The target was the tail assembly chaperone from Comamonadaceae.

Target sequence: MAQKLKINAKPTFSAPVVLRLAADNGEVQDVPFTAIFRRVKGSEANAMQAQLEARQLKDSELLDKVLAGWEGLEAEDGTPFHFTPENRAAAREDWPTFEAAIVFAYFKHQDAAVVKN

Starting nanobody, numbered sequentially along its chain: DVQLVESGGGLVQPGGSLRLSCAASGFISSIGEMGWFRQAPGKEREFIGAISLLGSVIYYAVSEKGRFTISRDNSKNTLYLQMNSLRPEDTAVYYCAAEKEFYGYLEPEDVDYWGQGTLVTVSS

Computed backbone of the complex, before any changes:
Amino acid sequence: MAQKLKINAKPTFSAPVVLRLAADNGEVQDVPFTAIFRRVKGSEANAMQAQLEARQLKDSELLDKVLAGWEGLEAEDGTPFHFTPENRAAAREDWPTFEAAIVFAYFKHQDAAVVKN
Amino acid sequence: DVQLVESGGGLVQPGGSLRLSCAASGFISSIGEMGWFRQAPGKEREFIGAISLLGSVIYYAVSEKGRFTISRDNSKNTLYLQMNSLRPEDTAVYYCAAEKEFYGYLEPEDVDYWGQGTLVTVSS
């Protein structure tokens, strides 16, 4: 019977996301923020990555499972853009690359067992 | 260690259509997104659109008005640019580009690999 390694790890981890957007005048704006993700086992993360690459899983479906929050996004009035289902859906609708950038950050910063060259 | 080779350019009449291909080879698993740029004589290189490799997100330059479509072969490492209703101002060298990262907007400065380019000439 295999033993279980004792690790004092948090149930979540944070990763930087950089979202780049083109304004109407052609200027590029960087929107850096922090995403907060739930930890999953390495085998589960690997399976989800393979499903994304095979187009058997959508970005939004993966994020439903692993995205737990974000920090550093602002609403138009300068107040925090809160992590809510409504705001996430609105950002996805207005910015088609929003969730794809978060998914990329998830796999870039996942535990070493998920990292690929 | 990633090579991109464009093909499909040529001379086409105004109103015509053309499909460009970009064959990718090498360590393609390292690529976060691929896209198309073009450069007309005397002008700066202009972004057309890009596709993420992990998801299915395709996005286009704000100035693009629906005449061009980006797609990718599911079983191959080939990126396509379908161009319809071509005009003389579409005359340019068209470049395939790849970036190891995905930031949601592909800038020329962030491109890790460029193709050699393929010339499209739109003239009577």

All structures and effects described here were predicted, and none was measured.

## Design 1: p.Gly104Tyr

With p.Gly104Tyr made in the binder's CDR3 loop, binding was predicted to be poorer than for the starting nanobody. A large aromatic residue replaced a flexible glycine. Neither sequence could be placed reliably on the target, so no contact explained the decline.

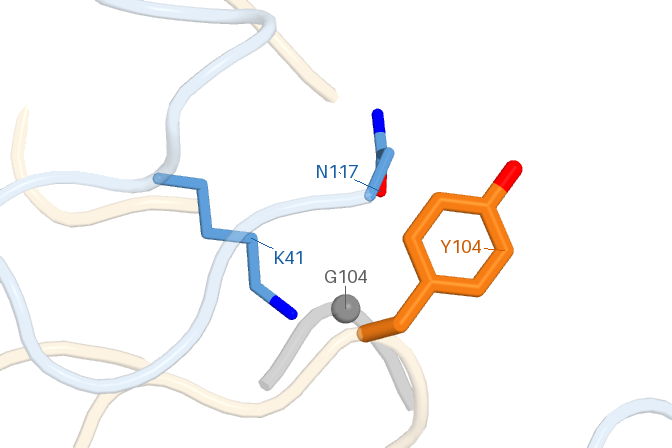
The change p.Gly104Tyr, with the old binder laid onto the new pose, the old residue in gray, the new in orange, and target Lys41 and Asn117 in blue. These views use one predicted model apiece and draw its polar contacts as dashes; the text follows the consensus of the predictions, so the two can differ.

## Design 2: p.Gly104Leu

The p.Gly104Leu variant showed poorer predicted binding than the current lead, still the starting nanobody. Its placement was again uncertain. An aliphatic side chain had now fared badly as well as an aromatic one, which suggested that added bulk was unwelcome here.

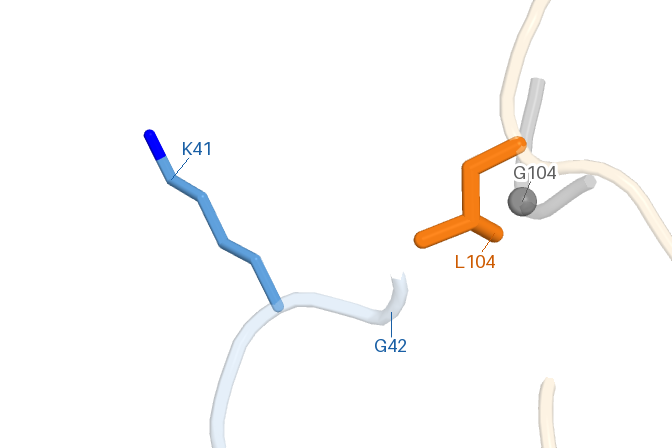
The change p.Gly104Leu with target Lys41 and Gly42, the old binder laid onto the new pose.

## Design 3: p.Phe102Gly

When p.Phe102Gly was introduced, the computed verdict for binding was impairment. The change stripped an aromatic ring from CDR3 and probably loosened the loop. Without a dependable pose before or after, the ring's role could not be identified.

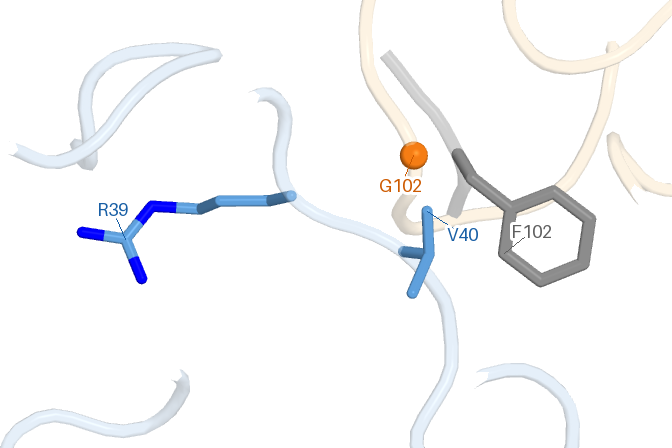
The change p.Phe102Gly with target Arg39 and Val40, the old binder laid onto the new pose.

## Design 4: p.Leu54Met and p.Gly104Val

The binder was changed by p.Leu54Met in CDR2 and p.Gly104Val in CDR3. What followed was a predicted impairment of binding. Methionine is more flexible than leucine, while valine restricts a backbone far more than glycine does. The pose remained unresolved and the effects could not be separated, so the starting nanobody was kept.

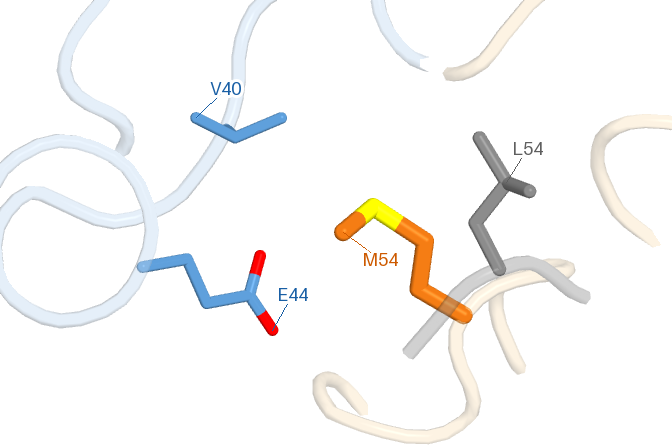
The change p.Leu54Met with target Val40 and Glu44, the old binder laid onto the new pose.

## Design 5: p.Leu54Val and p.Gly55Ser

Relative to the current lead, the design with p.Leu54Val and p.Gly55Ser was predicted to bind far better. A well-defined complex emerged, in which binder Val54 rested against target Phe104 and binder Ser55 formed a hydrogen bond with target Asp59.

CDR2 thus met the target's helices with a nonpolar group against a ring and a hydroxyl beside a carboxylate. Either change, or both, could have produced the gain. The pair was carried forward.

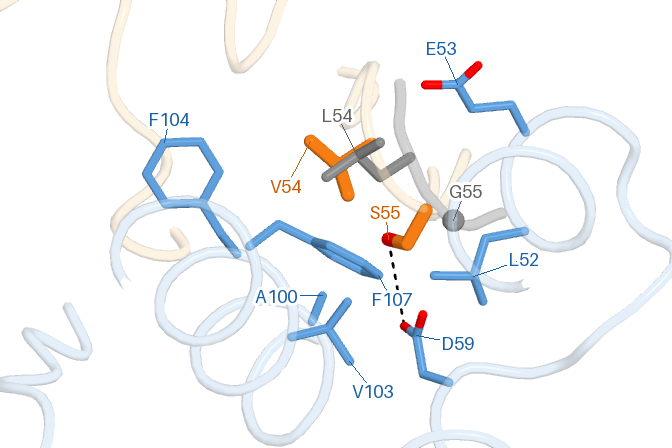
The changes p.Leu54Val and p.Gly55Ser among target residues including Asp59, Val103, Phe104 and Phe107.

## Design 6: p.Val54Ser

With p.Val54Ser made, binding was expected to be far poorer than for the current lead. Valine had lain against target Phe104, whereas the serine variant had no reliable placement. A small polar side chain was probably a poor partner for this hydrophobic surface.

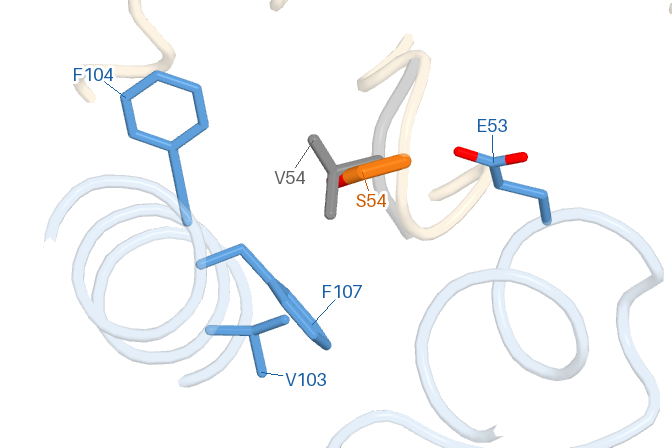
The p.Val54Ser variant laid onto the earlier pose, with target Glu53, Val103, Phe104 and Phe107.

## Design 7: p.Gly104Ser

The p.Gly104Ser variant showed much poorer predicted binding. In the current lead, the backbone of Gly104 made a hydrogen bond to target Thr97; with serine, the whole pose became uncertain. Since even a small side chain was costly, the loop may have needed a bend or close approach that glycine most easily allows.

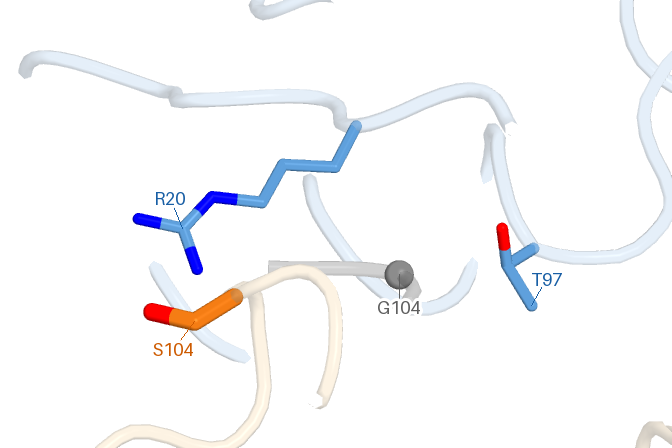
The p.Gly104Ser variant laid onto the earlier pose, with target Arg20 and Thr97.

## Design 8: p.Phe102Leu

When p.Phe102Leu was introduced, the predicted verdict for binding was severe impairment. The binder's ring had covered a helical patch formed by target Thr97, Ala100, Ala101 and Phe104, and no convincing complex remained without it. Leucine is also hydrophobic, so the size and flat shape of phenylalanine seemed to matter.

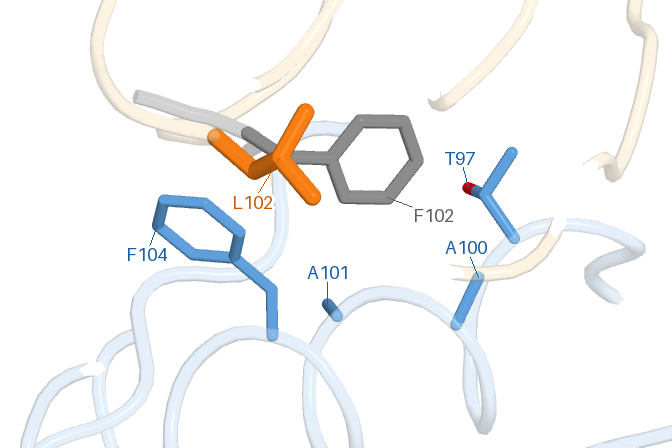
The p.Phe102Leu variant laid onto the earlier pose, with target Thr97, Ala100, Ala101 and Phe104.

## Design 9: p.Glu107Lys

Relative to the current lead, p.Glu107Lys was predicted to bind better. This CDR3 glutamate had formed a salt bridge with target Arg20 and touched target Val28, but also sat near the target's negative Asp30. Lysine lay against Arg20 and Val28, bringing its positive charge close to that of the arginine.

Relief of repulsion from Asp30, together with packing by the long side chain, may have outweighed the lost salt bridge, although the contacts alone did not settle this. The change was retained.

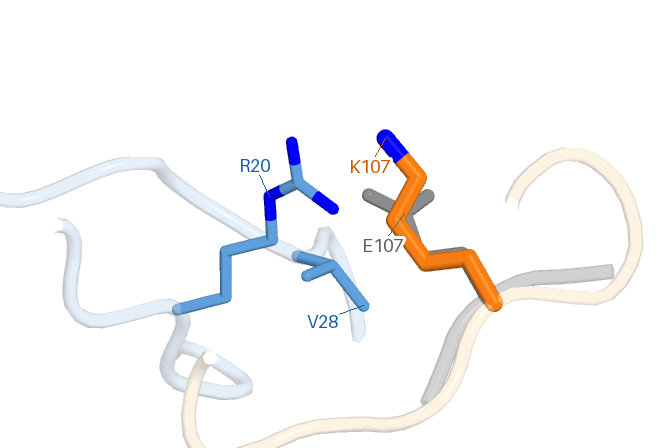
The change p.Glu107Lys beside target Arg20 and Val28.

## Design 10: p.Lys100Ile and p.Tyr105Gly

The binder was changed by p.Lys100Ile and p.Tyr105Gly, both in CDR3. Weaker predicted binding followed. Residue 100 only grazed target Phe104 in either form. The Tyr105 ring had leaned on target Arg20, Ala22 and Val28, whereas glycine offered just a backbone hydrogen bond to Arg20. Binder Gly104 also lost its bond to target Thr97. Removal of the ring was a plausible cause, but was not tested alone.

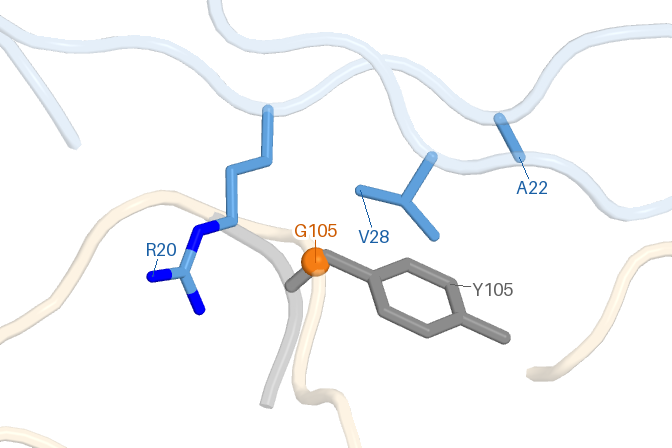
The change p.Tyr105Gly beside target Arg20, Ala22 and Val28.

## Design 11: p.Tyr59Asn

With p.Tyr59Asn made in CDR2, binding was predicted to be much poorer. Tyrosine had rested on target Thr97, and the asparagine variant could not be positioned with confidence. The short polar amide probably could not replace the broad surface of the ring.

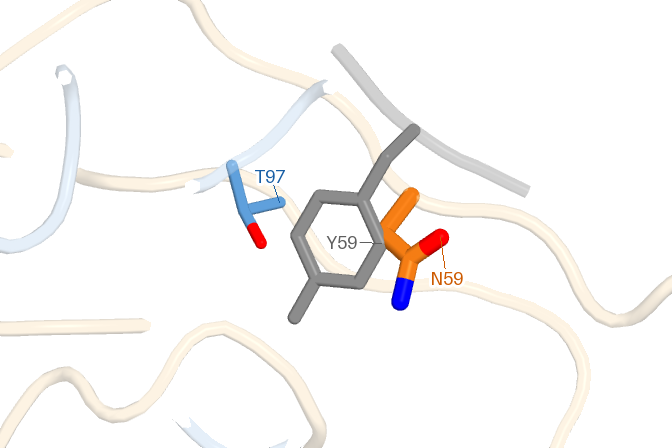
The change p.Tyr59Asn with target Thr97.

## Design 12: p.Leu106Met

The p.Leu106Met variant showed better predicted binding and became the current lead. Neither side chain at this CDR3 position touched the target consistently, but contacts shifted elsewhere. Binder Tyr105 gained a backbone hydrogen bond to target Arg20 and left target Ala22, which now met the binder's framework residue Val62. The bond from binder Gly104 to target Thr97 disappeared, so it was evidently dispensable. The benefit was probably indirect, arising from how the loop settled.

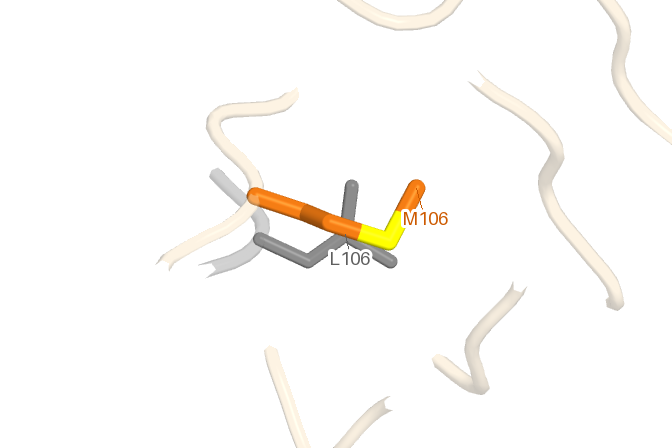
The change p.Leu106Met, with no target residue close enough to be drawn.

## Design 13: p.Tyr59Ser

When p.Tyr59Ser was introduced, the modelled verdict for binding was impairment. Serine scarcely reached target Thr97, against which tyrosine had packed. New contacts from binder Val57 to target Thr97 and from binder Lys107 to target Val28 did not make up the difference. As with asparagine, a small polar residue seemed to leave too little surface here.

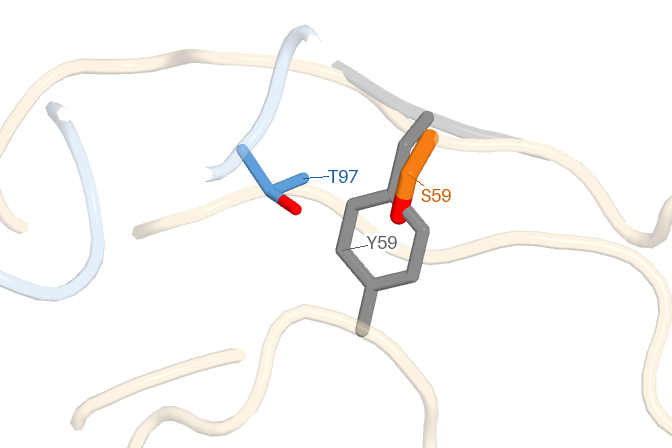
The change p.Tyr59Ser with target Thr97.

## Design 14: p.Val54Leu and p.Ser56Gly

Relative to the current lead, the design with p.Val54Leu and p.Ser56Gly was expected to bind better. Where valine had touched target Phe104, the longer leucine nestled among target Leu52, Glu53, Val103 and Phe107, and its backbone made a hydrogen bond to target Arg55. Binder residue 56 only brushed Arg55 before and after, while binder Arg72 came near that same positive charge, a possible cost.

Leucine, the starting residue at position 54, appeared to fill this largely hydrophobic site more fully, and glycine may have helped the loop adjust. Their contributions were not separated, and both were carried forward.

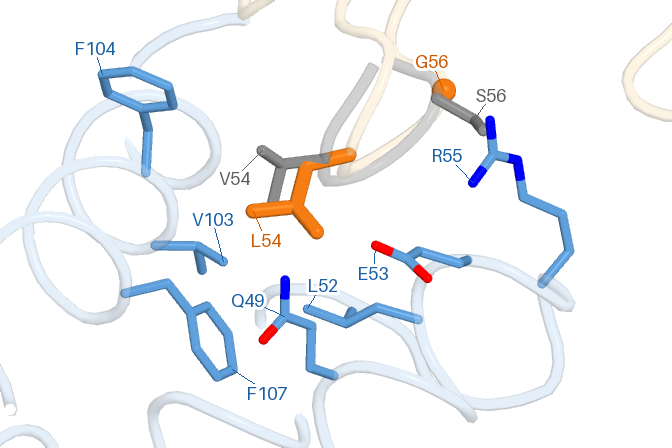
The changes p.Val54Leu and p.Ser56Gly among target residues including Leu52, Glu53, Arg55, Val103, Phe104 and Phe107.

## Design 15: p.Tyr105Val and p.Asp110Asn

Compared with the current lead, the design with p.Tyr105Val and p.Asp110Asn was predicted to bind far worse. Valine kept the backbone bond to target Arg20 and the contacts with Arg20 and Val28, and also touched target Leu21. Nearby in CDR3, neutral Asn110 still met Arg20 but could not form the salt bridge that aspartate had made.

Binder Glu99 paired with Arg20 instead, and binder Glu101 and Lys107 gained contacts with target Phe104 and Val28, respectively. Added contacts therefore did not guarantee improvement; the ring, the original salt bridge, or both probably counted for more.

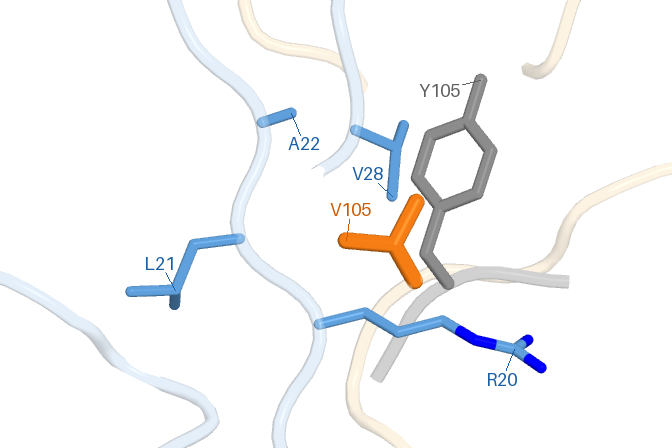
The change p.Tyr105Val beside target Arg20, Leu21, Ala22 and Val28.

## Design 16: p.Leu54Ile and p.Tyr105Gly

With p.Leu54Ile and p.Tyr105Gly made, binding was expected to be far poorer. Of leucine's target partners, isoleucine kept only Phe107, perhaps because branching near the backbone fitted the site less well. Gly105 preserved the backbone bond to target Arg20 but lost the ring's packing against Arg20 and Val28, although binder Lys107 now reached Val28. Both loops gave up contacts, so neither change could be blamed alone.

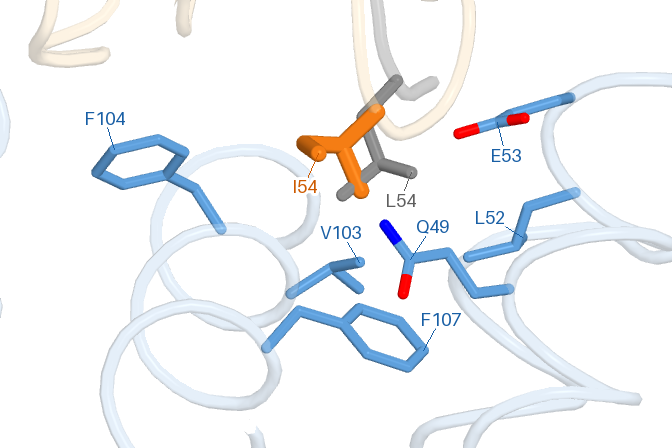
The change p.Leu54Ile among target Gln49, Leu52, Glu53, Val103, Phe104 and Phe107.

## Design 17: p.Leu54Phe and p.Phe102Arg

The variant with p.Leu54Phe and p.Phe102Arg showed much poorer computed binding. Both original residues had occupied largely nonpolar surfaces on the target's helices, and the variant had no trustworthy pose. Phenylalanine may have crowded the leucine site, or arginine may have brought charge onto a patch unsuited to it.

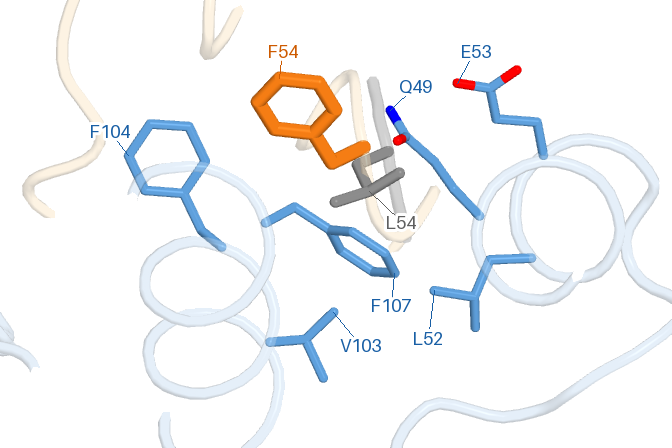
The change p.Leu54Phe with target Gln49, Leu52, Glu53, Val103, Phe104 and Phe107.

## Design 18: p.Phe102Trp and p.Tyr105Leu

When p.Phe102Trp and p.Tyr105Leu were introduced, the predicted verdict for binding was severe impairment. Binder Phe102 had lain along the target helix bearing Ala100 and Phe104, and binder Tyr105 against target Arg20 and Val28. The variant could not be placed reliably. Tryptophan may have been too large, or leucine a poor substitute for a flat ring. Neither change was kept.

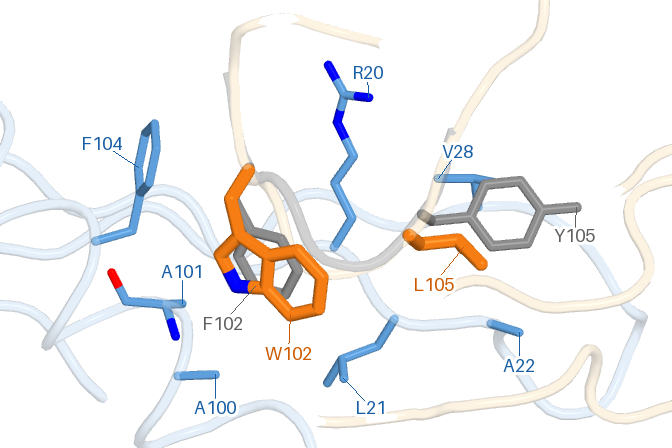
The changes p.Phe102Trp and p.Tyr105Leu with target residues including Arg20, Val28, Ala100, Ala101 and Phe104.

## What the predictions favored

Design 14 was the best overall, with a confidently modelled interface and far better predicted binding than the start. It differed from the start by p.Gly55Ser, p.Ser56Gly, p.Leu106Met and p.Glu107Lys.

Final sequence: DVQLVESGGGLVQPGGSLRLSCAASGFISSIGEMGWFRQAPGKEREFIGAISLLSGVIYYAVSEKGRFTISRDNSKNTLYLQMNSLRPEDTAVYYCAAEKEFYGYMKPEDVDYWGQGTLVTVSS

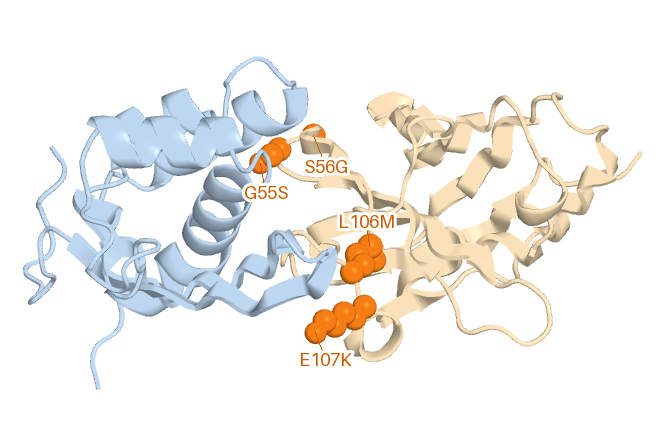
The whole final complex, with the target in pale blue, the binder in pale orange and side chains that differ from the start as orange spheres.

Against the target's helices, the predictions favored closely fitting hydrophobic residues: binder Leu54 among target Leu52, Val103 and Phe107, and binder Phe102 across target Thr97, Ala100, Ala101 and Phe104. Binder Tyr59 covered target Thr97, and binder Val57 met target Pro96 and Ala100. Polar links joined binder Ser55 to target Asp59 and binder Glu101 to target Lys108.

On the target's strands, the favored arrangement centered on Arg20. Binder Tyr103 and Tyr105 supplied aromatic packing and backbone hydrogen bonds, and binder Asp110 supplied a salt bridge. Within the same binder loop, the predictions preferred glycine at 104, methionine over leucine at 106, and lysine over glutamate at 107.

The binder changes to avoid, by these predictions, were adding a side chain at 104, placing small polar residues at 54 or 59, and replacing Phe102. Losing the Tyr105 ring, neutralizing Asp110, and putting isoleucine or phenylalanine at 54 also appeared unfavorable, although each was tried only alongside another change.